# Reshaping a nanobody against a short-chain dehydrogenase

The surface this nanobody covered, on a short-chain dehydrogenase from a Marinimicrobia bacterium, was built mostly of loops, with a few helical residues and a little strand. It mixed aromatic and aliphatic side chains with glycine-rich backbone and scattered charges.

Target sequence: MGNLKMNNKVMIVTGSDGETAQGLINYFADKYDHIIGFSRQQKVVYQQESVETMQVDMLNNTQINSAIDNVIARYKQIDGWINCVGGFSMGDLIEDTEDWEKMHSINFYTCLNGCRSILPRFKNQNHGCIINFGSKAALDGFPTASSYLISKSAVHHLTKLIDIELNDSQVRCNAILPGIIDTQANRIAMPNEDYTQWETIEQIGYRIDTILKDNISGELITL

Starting nanobody (VHH, 124 residues): EVQLVESGGGLVRAGGSLRLSCAASLRIFRNLPAAFGWFRQDPGKEREFVAAIVLSTGYTSYPDSVKGRFTISKDNARNAVYLQMNNLKPEDTAVYYCAVLLVLPDGLSFEIYWGQGTQVTVSS

All structures and effects described here were computed, not measured by experiment. Numbering runs sequentially along each chain and follows no antibody scheme. A script chose the mutations and applied them to the best design so far, which I call the template.

## 1. L104V

This mutation shortened Leu104 in the binder's CDR3. The starting design had no reliable placement on the target, so its contacts were unknown. Placed in the template, L104V left predicted binding about where it was, and was not kept. Val104 lay against target Asn186, a contact that brought no evident gain.

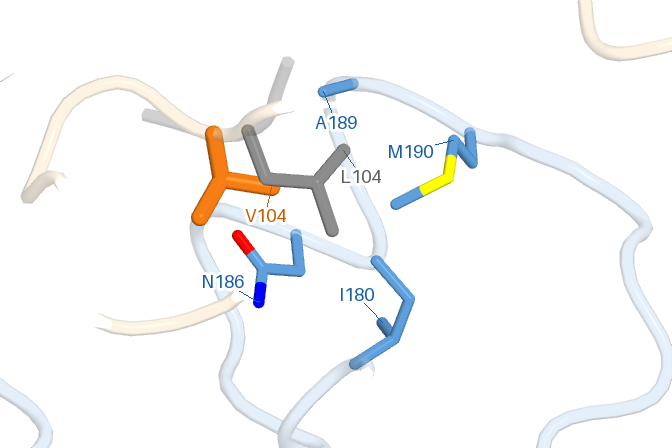
L104V near target Ile180, Asn186, Ala189 and Met190, with the old side chain gray, the new one orange and target residues blue. Dashes in these pictures mark polar contacts in a single prediction; the text counts only contacts that most of the models share.

## 2. L101W

Leu101 of CDR3, its partners likewise unknown, became a bulky tryptophan. The computed verdict was that this destabilized binding, and the template stayed. The variant could not be placed with confidence either, so no contacts explained the loss.

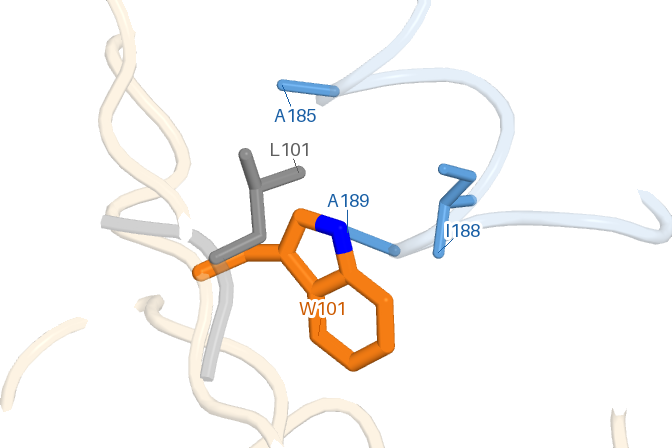
L101W with target Ala185, Ile188 and Ala189, the old binder laid onto the new pose.

## 3. E111D

Glu111 of CDR3, also without assignable contacts, lost a methylene but kept its charge. Judged against the template, the variant's modelled hold was neither firmer nor looser, and it was set aside. Asp111 only grazed target Gly179 and Ile180, perhaps too lightly to matter.

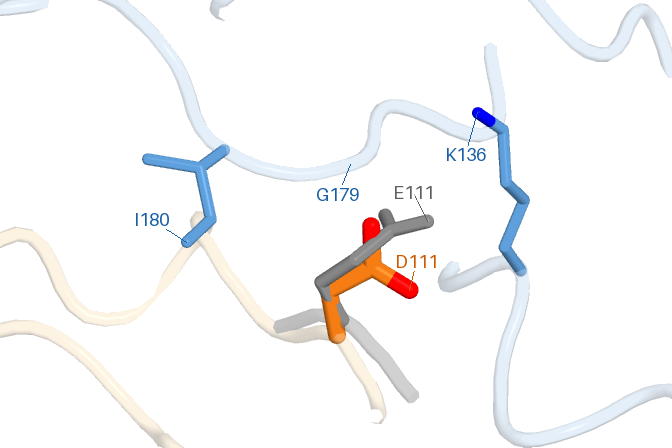
E111D beside target Lys136, Gly179 and Ile180.

## 4. E111S+Y113H

In the same unplaced CDR3, Glu111 became serine and Tyr113 became histidine. With both engineered in, the nanobody was predicted to be an essentially unchanged partner, and neither was retained. Ser111 rested on target Ile180 and His113 on target Met190. The pair may have been individually harmless or may have offset each other.

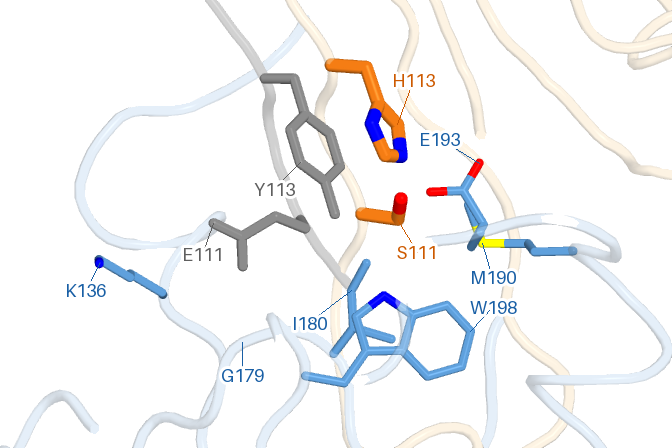
E111S+Y113H among target Lys136, Ile180, Met190, Glu193 and Trp198.

## 5. L101I

Binder Leu101, still without known partners, was exchanged for its beta-branched isomer. All told, the variant was predicted to bind more weakly, and leucine stayed. No dependable binding mode emerged. Since size and hydrophobicity were conserved, side-chain shape may have mattered.

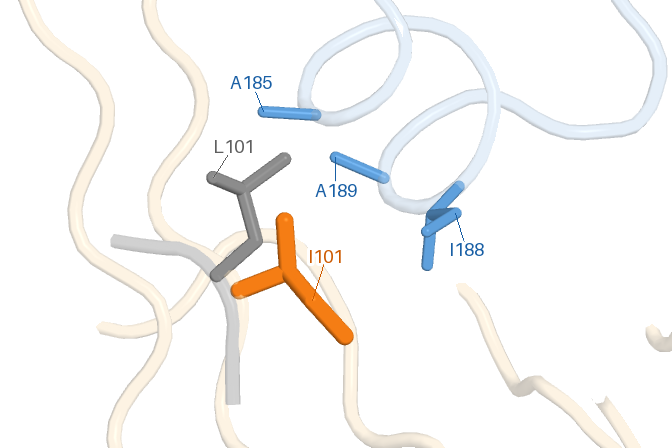
L101I with target Ala185, Ile188 and Ala189, the old binder superposed on the new pose.

## 6. I28T+L108F

Ile28 in CDR1 became threonine and Leu108 in CDR3 became phenylalanine; neither old residue had defined contacts. Compared with the template, the pair was predicted to enhance affinity greatly, and this variant became the new template.

Thr28 met target Pro191, while Phe108 settled against target Thr20, Cys84, Val85, Gly86 and Phe133. A flat ring suits a site lined by glycine backbone and nonpolar groups, so it plausibly anchored CDR3. Neither mutation was tested alone, however, and the credit belonged to the pair.

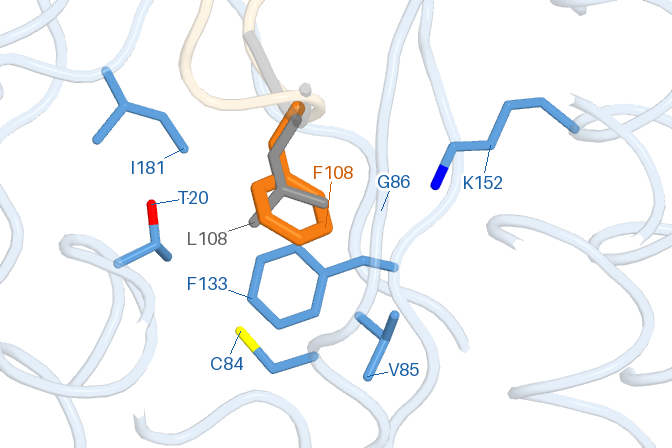
L108F among target Thr20, Cys84, Val85, Gly86 and Phe133.

## 7. A34E

Ala34 in CDR1, which just brushed target Met90, became glutamate. In the template, this shifted predicted binding sharply for the worse, so alanine was kept. The nanobody no longer had a convincing placement. A longer, charged side chain was probably hard to accommodate beside the nonpolar methionine.

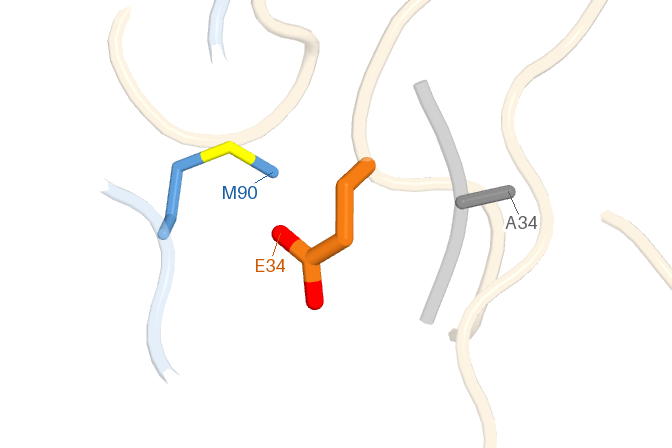
A34E next to target Met90.

## 8. V103L+L104S

Binder Val103, which lay against target Phe88 and Met90, grew to leucine. Its neighbour Leu104, in contact with target Ile180, Asn186 and Met190, shrank to serine. The pair was computed to be strongly destabilizing for binding and was dropped.

The docking became uncertain. Crowding at position 103, loss of hydrophobic surface at 104, or both could have been responsible.

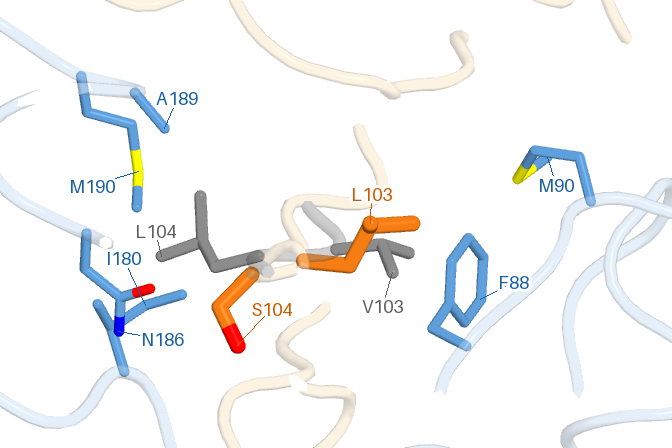
V103L+L104S with target Phe88, Met90, Ile180, Asn186 and Met190.

## 9. F110V

Phe110 of CDR3 was reduced to valine. It had packed against target Phe88 and Tyr148 and made a backbone-to-backbone hydrogen bond with target Gly179. Relative to the template, the variant's predicted hold was far firmer, and it took over as template.

Val110 kept those same interactions, and the differences appeared elsewhere. Binder Glu1, Leu104 and Asp106 gained packing on target Gln197, Trp198 and Thr183, respectively, while binder Ala99 lost contact with target Phe142. My inference is that the smaller side chain let the nanobody seat itself better.

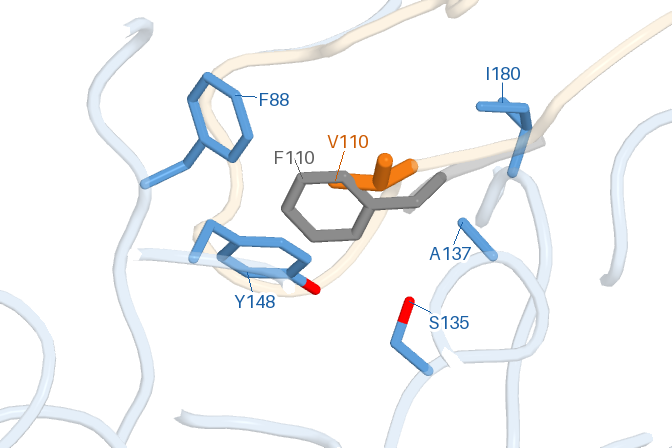
F110V amid target Phe88, Ser135, Ala137, Tyr148 and Ile180.

## 10. A35S+E111A

Ala35 in CDR1, lightly touching target Met90, Phe142 and Thr144, became serine, and binder Glu111 became alanine. The glutamate had formed a salt bridge with target Lys136, packed against target Gly179 and Ile180, and hydrogen-bonded to the latter's backbone. With these mutations, the nanobody was expected to be a much looser partner, and the template stood.

No trustworthy pose remained. Alanine cannot make the carboxylate's polar interactions, which offered a likely cause, though Ser35 may have contributed. Serine at 111 had seemed tolerable earlier, but in a design with no established salt bridge to lose.

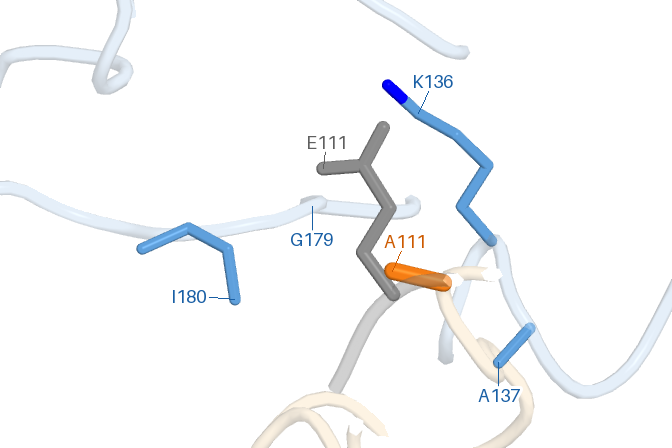
E111A with target Lys136, Ala137, Gly179 and Ile180, the variant laid onto the earlier design's pose.

## 11. G107Q+E111Y

Binder Gly107, whose backbone hydrogen-bonded to that of target Gly87, became glutamine. Binder Glu111, the partner of target Lys136, became tyrosine. Overall, the variant was modelled as binding far more weakly and was discarded.

Its position on the target was unresolved. Glutamine may have disturbed a turn that needed glycine, and tyrosine replaced a charge with bulk, but the two effects could not be separated.

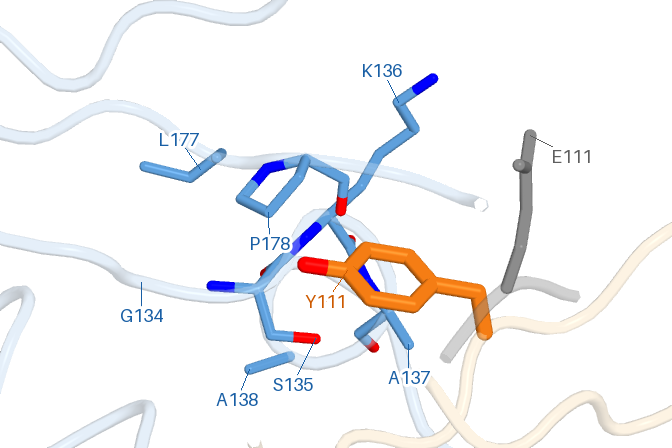
E111Y near target Ser135, Lys136, Ala137 and Pro178, the variant superposed on the earlier design's pose.

## 12. L104N

Binder Leu104, now contacting target Ile180, Asn186, Met190 and Trp198, became asparagine. Compared with the template, L104N was predicted to reduce affinity severely, and it was not carried forward.

New contacts could not be assigned reliably. Asparagine is close to leucine in size, so polarity in this largely greasy patch was the probable problem. That agreed with the loss in the serine-containing pair and with valine's neutrality in the starting design.

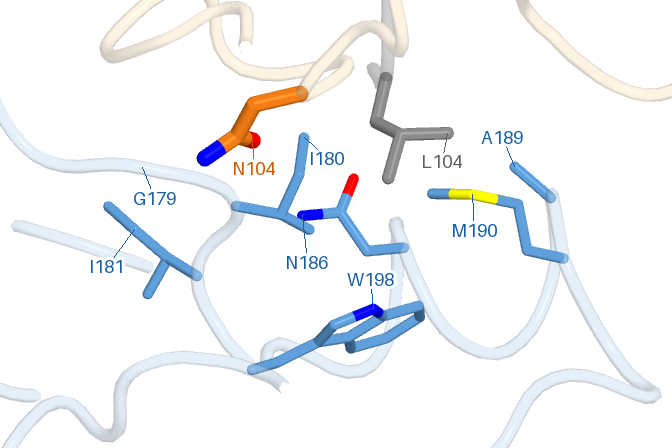
L104N surrounded by target Ile180, Asn186, Ala189, Met190 and Trp198.

## 13. L101P

Binder Leu101, which in this template leaned on target Phe142, became proline. The mutation shifted computed binding very unfavorably, and the template was unchanged. The complex lost its defined arrangement. Proline removes a backbone amide hydrogen and restricts the chain, so it may have distorted the base of CDR3 as well as sacrificing leucine's packing.

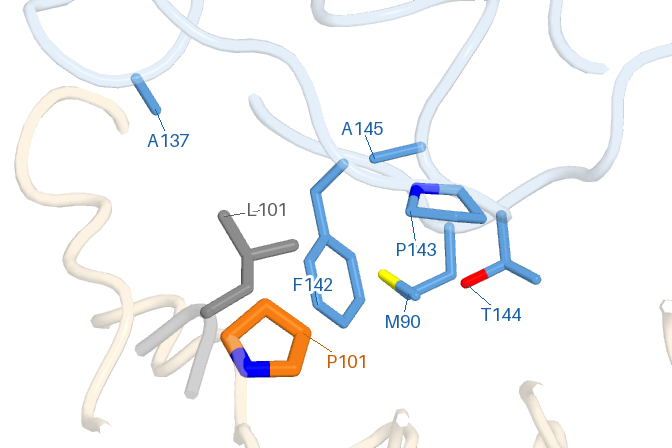
L101P beside target Met90, Ala137, Phe142, Pro143 and Thr144.

## 14. L101G

The same leucine, resting on target Phe142, was stripped back to glycine. The predicted verdict was a large destabilization of binding, and the mutation was rejected.

Gly101 scarcely reached target Phe142. Farther along the loop, binder Asp106 and Ile112 lost their packing on target Thr183 and Asp140, respectively, and binder Gly107 lost its backbone hydrogen bond to target Gly87. Leucine therefore seemed to brace CDR3. Tryptophan, isoleucine and proline had also fared worse, suggesting that its particular shape counted.

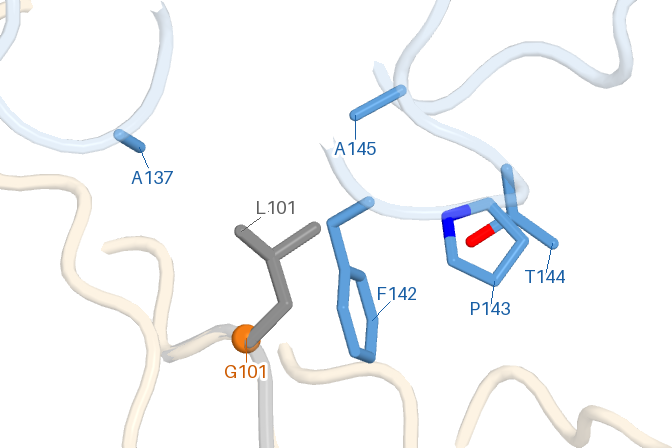
L101G with target Ala137, Phe142, Pro143, Thr144 and Ala145.

## The resulting design and what the target favored

The best design was variant 9, carrying I28T+L108F+F110V. It was predicted to bind far better than the start, although its modelled interface was only moderately confident.

Final sequence: EVQLVESGGGLVRAGGSLRLSCAASLRTFRNLPAAFGWFRQDPGKEREFVAAIVLSTGYTSYPDSVKGRFTISKDNARNAVYLQMNNLKPEDTAVYYCAVLLVLPDGFSVEIYWGQGTQVTVSS

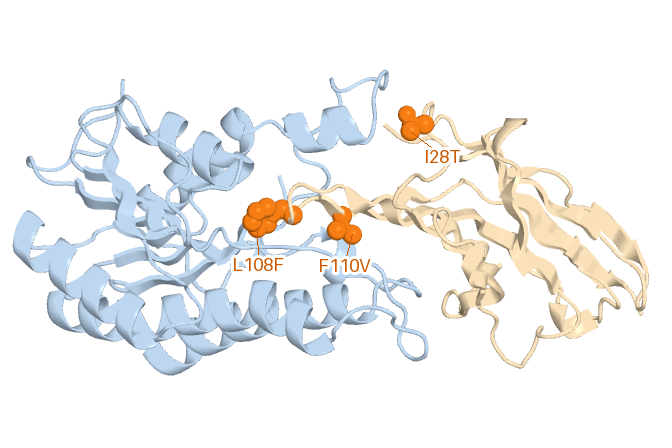
The whole final complex, with the target pale blue, the binder pale orange and side chains that differ from the start as orange spheres.

CDR3 carried most of the interface. The predictions favored fitted nonpolar side chains there: leucine at 101 against target Phe142, leucine at 104 against target Ile180, Met190 and Trp198, and valine over phenylalanine at 110 against target Phe88 and Tyr148. They also favored an aromatic ring at 108 beside target Val85 and Phe133, introduced together with Thr28.

Polar interactions appeared to set the loop's register. Binder Gly107 and Val110 paired with target backbone, binder Asp106 and Ser109 hydrogen-bonded to target Asn186, and binder Glu111 bridged to target Lys136. The case for keeping binder Val103, Gly107 and Glu111 rested on their contacts and on paired mutations. Around the edge, untested binder residues added support: Phe39 and Phe49 on target Phe142 and Pro143, Tyr59 on target Asp92, and Arg27 on target Asn192 and Glu193.

The predictions argued against replacing binder Leu101, putting a polar residue at 104 or placing glutamate at 34. They favored a CDR3 with hydrophobic side chains sized to their sites and with its hydrogen bonds and salt bridge intact.